How does a binder hold a protein surface where greasy side chains and a strand's backbone lie among charged residues? It has to cover the nonpolar patch while leaving each polar group a partner or access to water. That is the problem posed by this site on small ribosomal subunit protein bS6, from the Patescibacteria group.

The target sequence is: MNRNYELVVILDPELKAEEQEKLLSKIKKQIAEAEGAIAEAKELGKKELAYPIRKKKAGIFYVFNFSLTSEKAASLEQKLRMEEQVLRFLLVVKETPLDKKEGDKGGK

The starting design, an 87-residue minibinder, is: GFYKIRTRTRASPEDAERALLDMLNLILQFAGEGGAPNRANLKREGEIQRFEFLIAEELLEDLVEIVREHAAERDFMELLSVEPEPQ

The predicted pose of the binder on its target:
């Protein structure tokens, strides 16, 4: 079952343009190989971090929106964890709005 | 250990995208510390954005302080719960 994901990636701020382009292409290829449909990709540029990561106070931000099955999203997460030039990433599951069905016994 | 964090942000339609990105920037800096999964859940209901994510215990005080600062500036953000996560 497909779910909507938003992938936010922070790259090393000292990464050269050539290395940045190669890494971004690799990420897009991995999403495509997992049969992900990329709806949007945004470059946000260098931004200050709210909290330093590895003594860096800034990073280069990219955001990808796509859909994948949860199984393939887990695989993508593992591949991203292996990327040395990715300082941080966050894979966000964006859930569709739910019906207002409450009152079934559920845990309340 | 880790704590499961739930937050709520209310943003007008014209500010919704900026509010989302601000929250993602915040979560992204705490996610993955100490081996936590690089994951978050987002539910949107109208102008409400609810996030659920993990952070390392050592960073909890920093997170609370940042959430408080953000709530005081503009895009309303509220910390809903902080629960220890069993391993």
């Amino acid at each position: 079952m497909n779910r909507n994901y938003e992938l936010v990636v922070i790259l090393d701020p000292e990464l050269k343009a050539e290395e940045q382009e190669k890494l971004l292409s690799k990420i897009k290829k991995q999403i495509a190989e997992a049969e992900g449909a990329i709806a949007e990709a945004k470059e946000l540029g260098k931004k200050e971090l709210a909290y330093p990561i590895r003594k860096k106070k800034a990073g280069i931000f990219y955001v990808f929106n796509f859909s994948l099955t949860s199984e393939k999203a887990a695989s993508l997460e593992q591949k991203l964890r292996m990327e040395e030039q990715v300082l941080r990433f966050l894979l966000v599951v964006k859930e569709t709005p739910l019906d207002k069905k409450e009152g079934d016994k559920g845990g309340k | 250990g880790f704590y499961k964090i739930r937050t709520r942000t209310r943003a007008s339609p014209e500010d919704a995208e900026r509010a989302l990105l601000d929250m993602l920037n915040l979560i992204l800096q705490f996610a993955g510390e100490g081996g936590a999964p690089n994951r978050a859940n987002l539910k949107r209901e109208g102008e409400i954005q609810r996030f659920e994510f993990l952070i390392a215990e050592e960073l909890l005080e920093d997170l609370v302080e940042i959430v408080r600062e953000h709530a005081a500036e503009r895009d309303f953000m509220e910390l809903l719960s902080v629960e220890p996560e069993p391993q």

All structures and binding outcomes here are computed predictions, not laboratory measurements. Each round compares one binder mutation with the working design, the best variant so far.

## Round 1: L28A

L28, in the binder's first helix, touches target I10, R88, F89 and L90. True or false: L28A would favor binding?

Result: True, by a large predicted margin. The binder resettles with A28 against target V8 and L90, and binder Q29 gains contacts with target Y51, F61 and R88. The smaller side chain probably lets the helix seat better. L28A is carried forward.

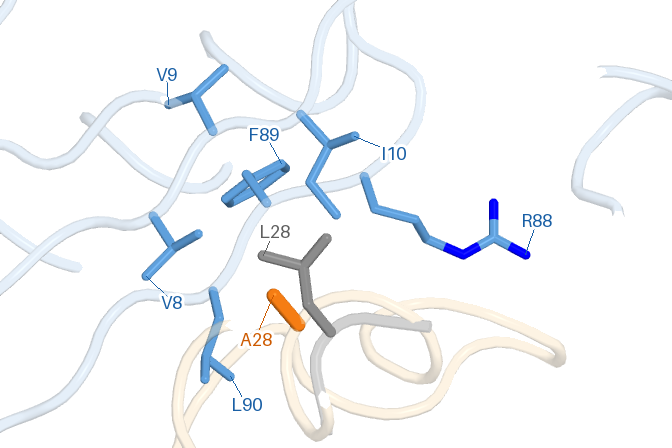
L28A near target V8, I10, R88 and L90, with the old side chain gray, the new one orange and target residues blue. Throughout, dashed lines are the polar contacts of just the one model drawn; the text counts only contacts that most of the models share.

## Round 2: E33R

Binder loop residue E33 forms a salt bridge with target R88. What happens to binding in the E33R variant?

Result: It is predicted to go down. R33 puts a positive charge beside target R88, so repulsion likely replaces attraction.

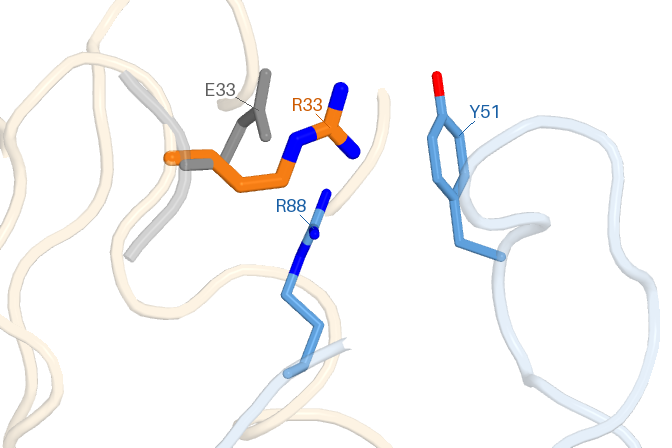
E33R with target Y51 and R88.

## Round 3: N41H

N41, on the binder's second strand, touches target V93 and hydrogen-bonds to E95. Does N41H hurt or help binding?

Result: It hurts, in the prediction. Histidine keeps both interactions, so local contacts offer little explanation. Elsewhere, binder Q29 loses target F61, and binder K43 loses its salt bridge to target E95.

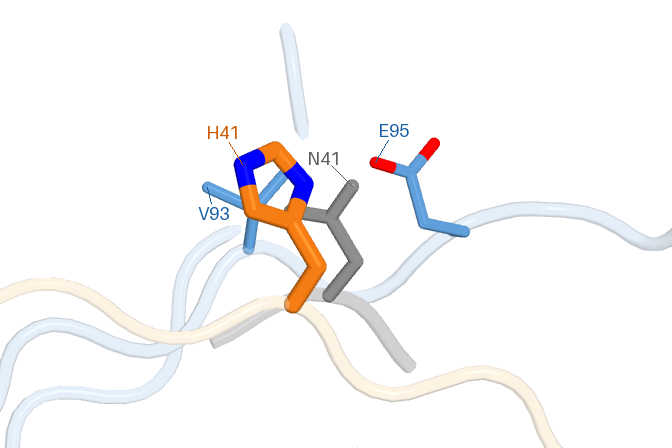
N41H with target V93 and E95.

## Round 4: E17L

E17, in the binder's first helix, pairs its charge with target K42. If I introduce E17L, does binding go down?

Result: Yes, predicted binding drops. The binder repositions, bringing L17 against target V8 and taking binder L21 off target L44. The salt bridge may help keep the helix in register.

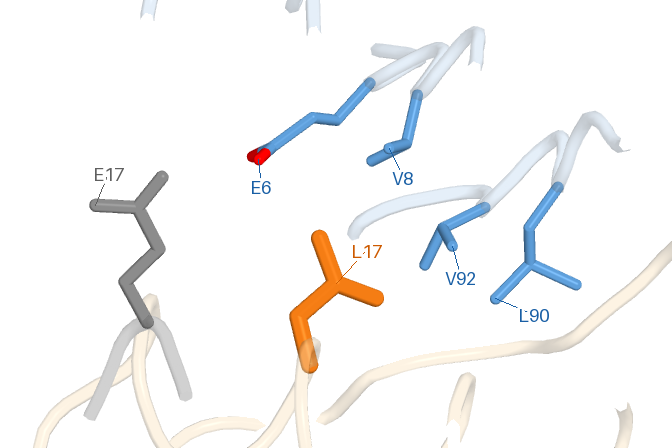
E17L near target E6, V8, L90 and V92, with the old binder laid onto the new pose.

## Round 5: N41K

Binder N41 lies against target V93 and E95, hydrogen-bonding to the latter. True or false: N41K would favor binding?

Result: False; predicted binding is about the same, and N41 stays. Lysine touches both residues without the hydrogen bond, and binder K43 again loses its salt bridge. Neither bond seems essential, so losing that bridge hardly explains the histidine result.

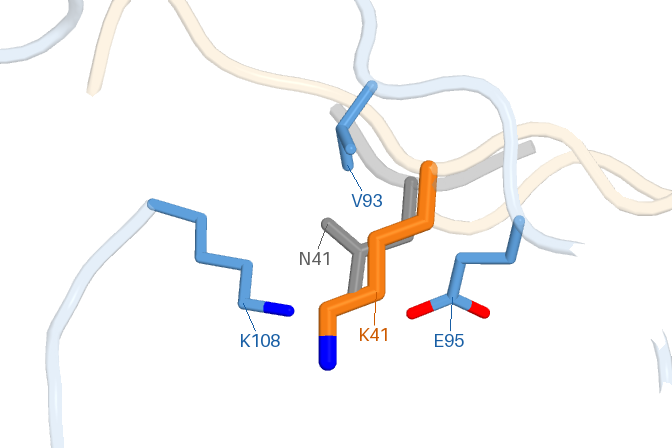
N41K with target V93, E95 and K108.

## Round 6: Q29F

Q29, in the binder's first helix, touches target L49 and F61 and hydrogen-bonds to the A50 backbone, while its own backbone bonds to target Y51 and R88. What happens to binding with Q29F?

Result: It is expected to fall sharply. The ring meets target Y51 and I53, but of the hydrogen bonds only the one to R88 survives. This target loop appears to suit an amide that can engage its backbone.

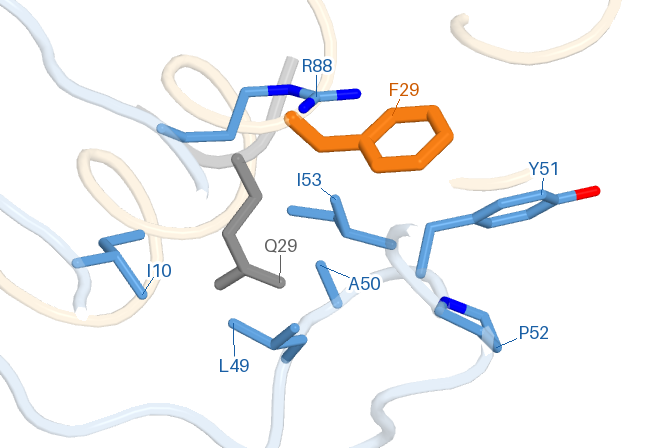
Q29F with target L49, A50, Y51, I53 and R88.

## Round 7: N38F

Binder loop residue N38 hydrogen-bonds with target E77, R81 and the backbones of F89 and L91. Does N38F hurt or help?

Result: It hurts predicted binding greatly. F38 rests against target R81 and F89 and keeps the backbone pairing with L91, but the other hydrogen bonds vanish. Nonpolar contact seems a poor substitute for them.

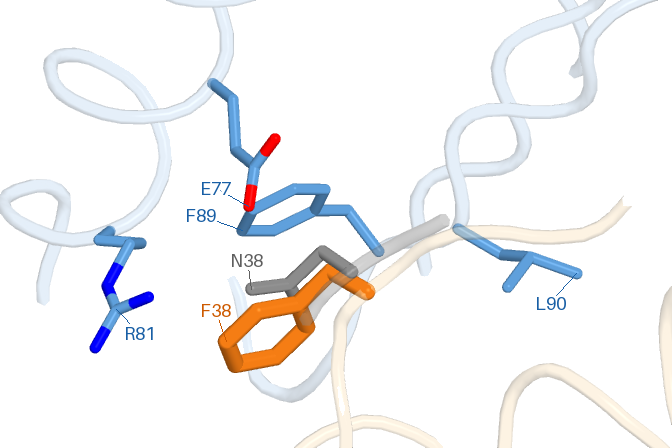
N38F with target E77, R81, F89 and L90.

## Round 8: A28G

Binder A28 nestles against target V8 and L90. If I introduce A28G, does binding go down?

Result: Yes, modelled binding drops steeply. Glycine makes a backbone hydrogen bond to target R88 but loses both nonpolar contacts. Removing the methyl group probably leaves a gap and may also loosen the helix.

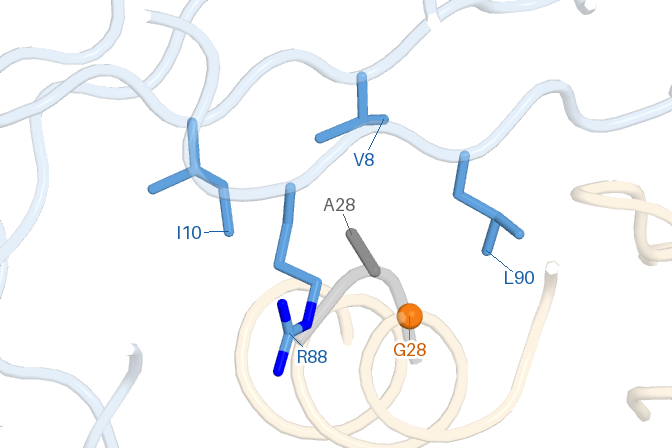
A28G with target V8, I10, R88 and L90.

## Round 9: P37Y

Binder loop residue P37 only grazes target E77 and R81. True or false: P37Y would favor binding?

Result: False; it is predicted to disfavor binding. Tyrosine makes equally scant contact, while binder N41 and K43 lose their bonds to target E95. The contacts give no clear cause, though proline's rigidity may help shape the loop.

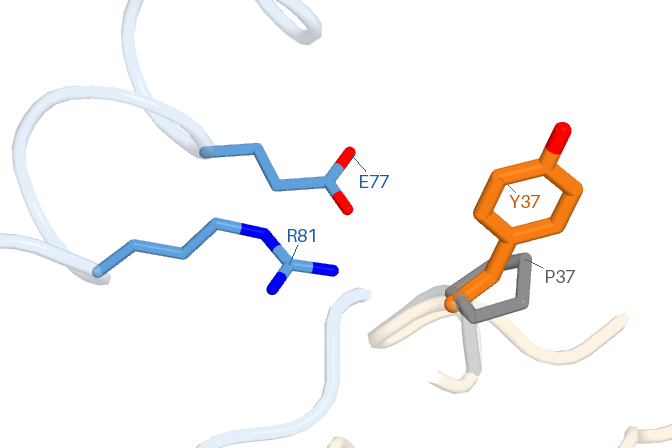
P37Y with target E77 and R81.

## Round 10: A40L

A40, on the binder's second strand, touches target L90 and V92 and pairs backbones with L91 and V93. What happens to binding with A40L?

Result: It is predicted to stay put, so A40 remains. Leucine loses target V92 but keeps L90 and the strand pairing, which probably matters more here than side-chain size.

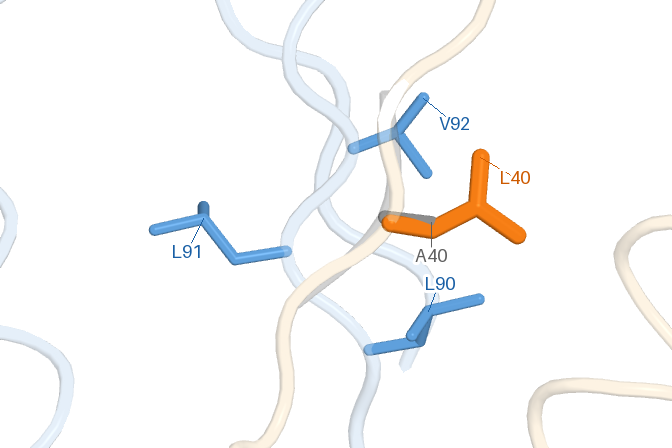
A40L with target L90, L91 and V92.

## Round 11: A28W

The methyl group of binder A28 meets target V8 and L90. Does A28W hurt or help?

Result: It hurts, with a large predicted loss. The binder moves, W28 finds no stable contact, and the helix loses contacts with target K42 and L44. Tryptophan is presumably too bulky, consistent with alanine outranking leucine.

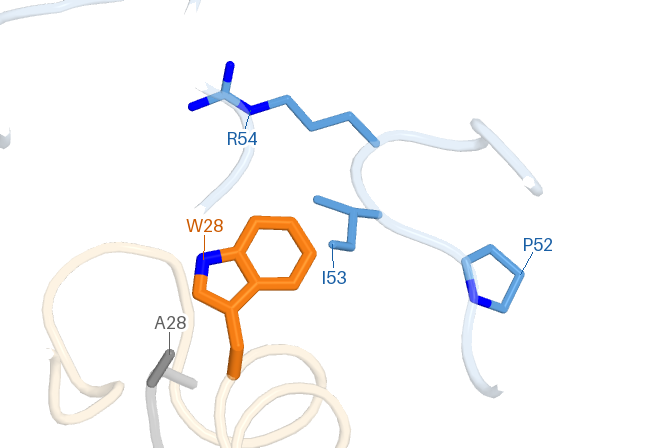
A28W near target P52, I53 and R54, with the old binder laid onto the new pose.

## Round 12: Q29M

The side chain of binder Q29 reaches target L49, F61 and the A50 backbone. If I introduce Q29M, does binding go down?

Result: Yes, computed binding drops. Methionine touches target L49 and A50 but, like phenylalanine, loses the hydrogen bonds to A50 and Y51. A similar shape without the amide appears insufficient.

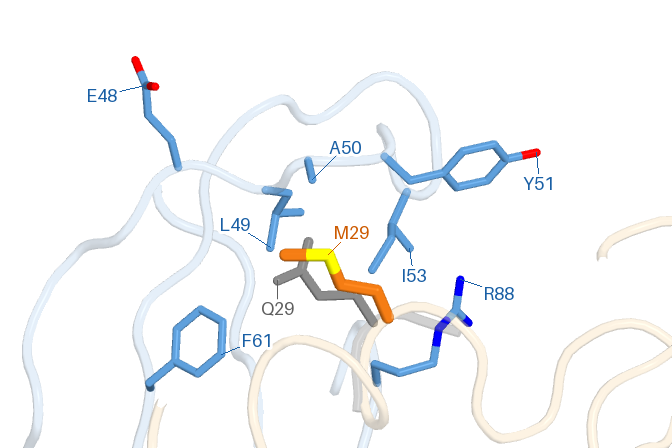
Q29M with target L49, A50, Y51, F61 and R88.

## Round 13: A36Q

The backbone of binder loop residue A36 hydrogen-bonds to target R81. True or false: A36Q would favor binding?

Result: False; predicted binding weakens. Glutamine has no lasting contact with the target, and binder N38 and N41 lose contacts too. The longer side chain may disturb how the loop lies.

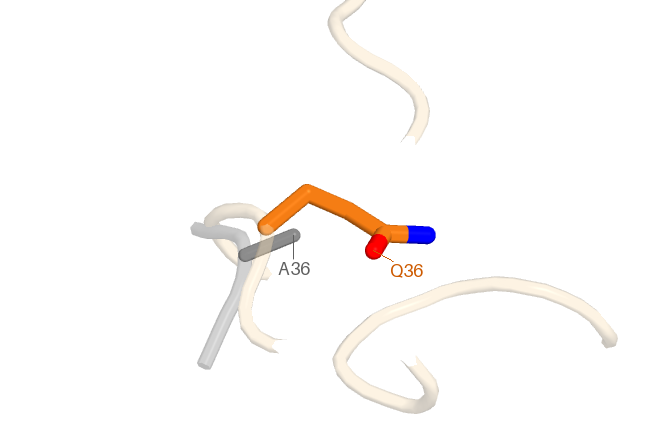
A36Q, with no target residue close enough to be drawn.

## Round 14: N38D

The amide of binder N38 sits beside target E77 and bonds to R81 and the F89 backbone. What happens to binding with N38D?

Result: It is expected to go down. Aspartate gains a salt bridge with target R81, but brings negative charge near E77 and loses the bond to F89. Both replacements tried here lack a side-chain hydrogen-bond donor, which may be what this spot needs.

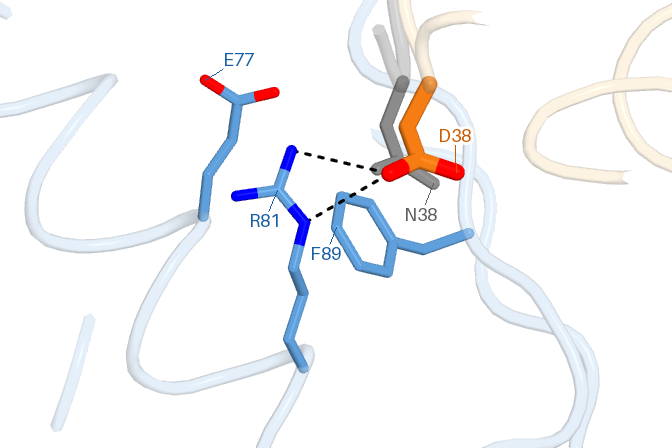
N38D with target E77, R81 and F89.

## Round 15: N25M

N25, in the binder's first helix, touches target F61. Does N25M hurt or help?

Result: It helps predicted binding. Methionine keeps target F61 and also reaches L44 and K47. Its long, flexible side chain probably covers this largely nonpolar patch better than a short amide does. N25M joins the working design.

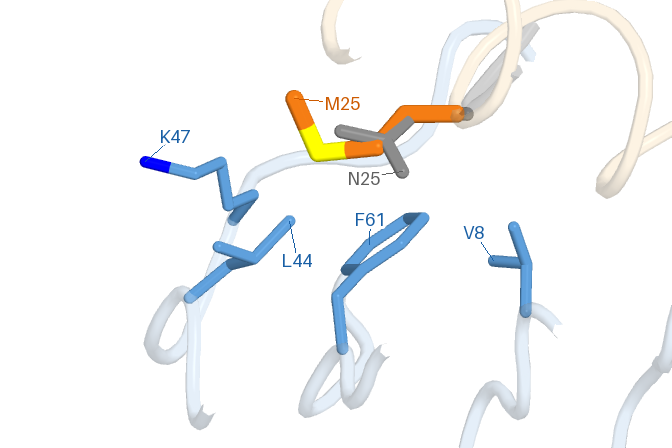
N25M with target V8, L44, K47 and F61.

## Round 16: L24H

L24, on the same binder helix, lies against target E6, V8 and V92. If I introduce L24H, does binding go down?

Result: Yes, it is predicted to drop. Histidine hydrogen-bonds to target E6 but gives up both valines. The polar bond apparently cannot repay the lost hydrophobic contact.

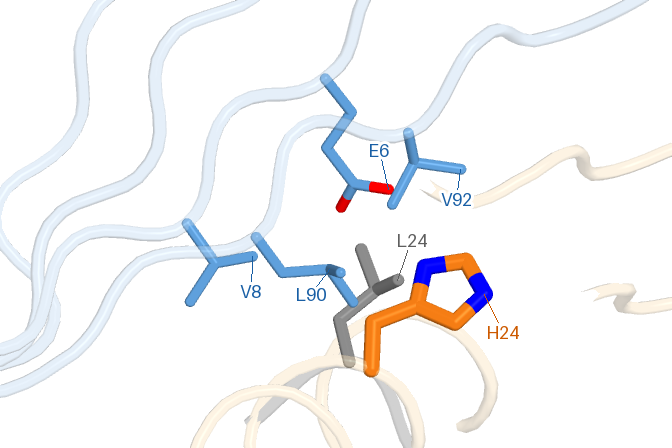
L24H with target E6, V8, L90 and V92.

## Round 17: L42M

L42, on the binder's second strand, pairs backbones with target V93 and E95 and touches K94. True or false: L42M would favor binding?

Result: False; modelled binding is essentially unaffected, and L42 stays. Methionine preserves all these contacts, plausibly because they depend mostly on the backbone.

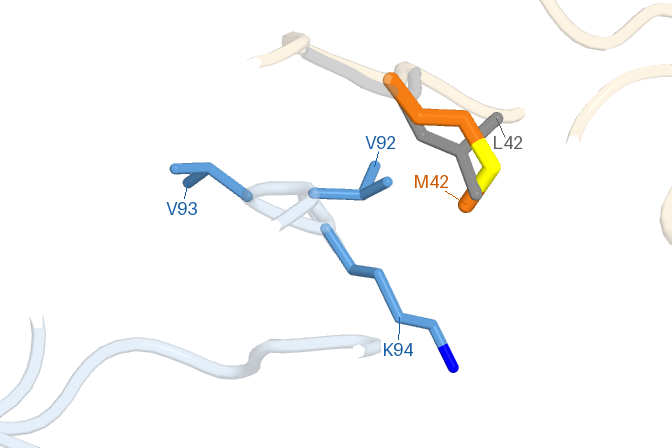
L42M with target V92, V93 and K94.

## Round 18: I27R

I27, in the binder's first helix, leans on target L90. What happens to binding with I27R?

Result: It is predicted to fall a long way. Arginine still touches target L90, but binder L24 and A40 both lose target V92. A charged group likely fits poorly in this nonpolar cluster.

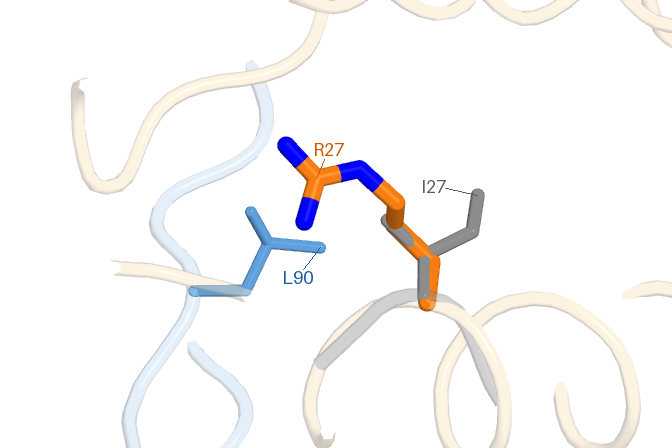
I27R with target L90.

## Round 19: L63R

L63, in the binder's second helix, makes no consistent contact with the target. Does L63R hurt or help?

Result: It helps, according to the prediction. Arginine reaches target Y51, binder E33 gains a hydrogen bond to that tyrosine, and binder Q29 meets target I53. Arginine often lies favorably against aromatic rings and may help enclose this one. L63R is kept.

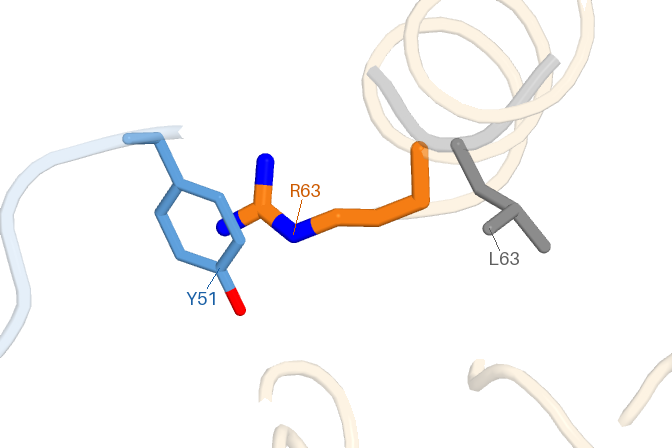
L63R with target Y51.

## Which design ranks highest?

The best design combines L28A, N25M and L63R. It is predicted to bind far better than the start, with a confidently modelled interface.

Its sequence is: GFYKIRTRTRASPEDAERALLDMLMLIAQFAGEGGAPNRANLKREGEIQRFEFLIAEELLEDRVEIVREHAAERDFMELLSVEPEPQ

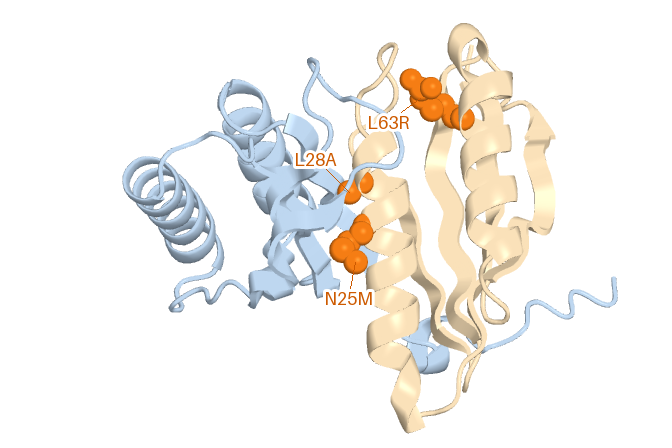
The final complex, with the target pale blue, the binder pale orange and side chains that differ from the start as orange spheres.

## What does this target want from a binder?

The predictions favor a helix with a fitted nonpolar face against the target's sheet: binder L24 and I27 over target V8, L90 and V92, and binder M25 reaching target L44 and F61. At binder position 28, alanine far outranks glycine, leucine and tryptophan.

Around that face, they favor specific polar partners. Acidic binder residues 17 and 33 meet target K42 and R88, the amides of binder Q29 and N38 bond to the target's backbone, and binder R63 lies against target Y51. Binder positions 40 and 42 pair backbones with target L91, V93 and E95, and tolerate the nonpolar replacements tried.

On the binder, the predictions argue against polar or charged replacements at 24 and 27, removing the acids at 17 and 33 or the amides at 29 and 38, histidine at 41, and larger side chains at loop positions 36 and 37.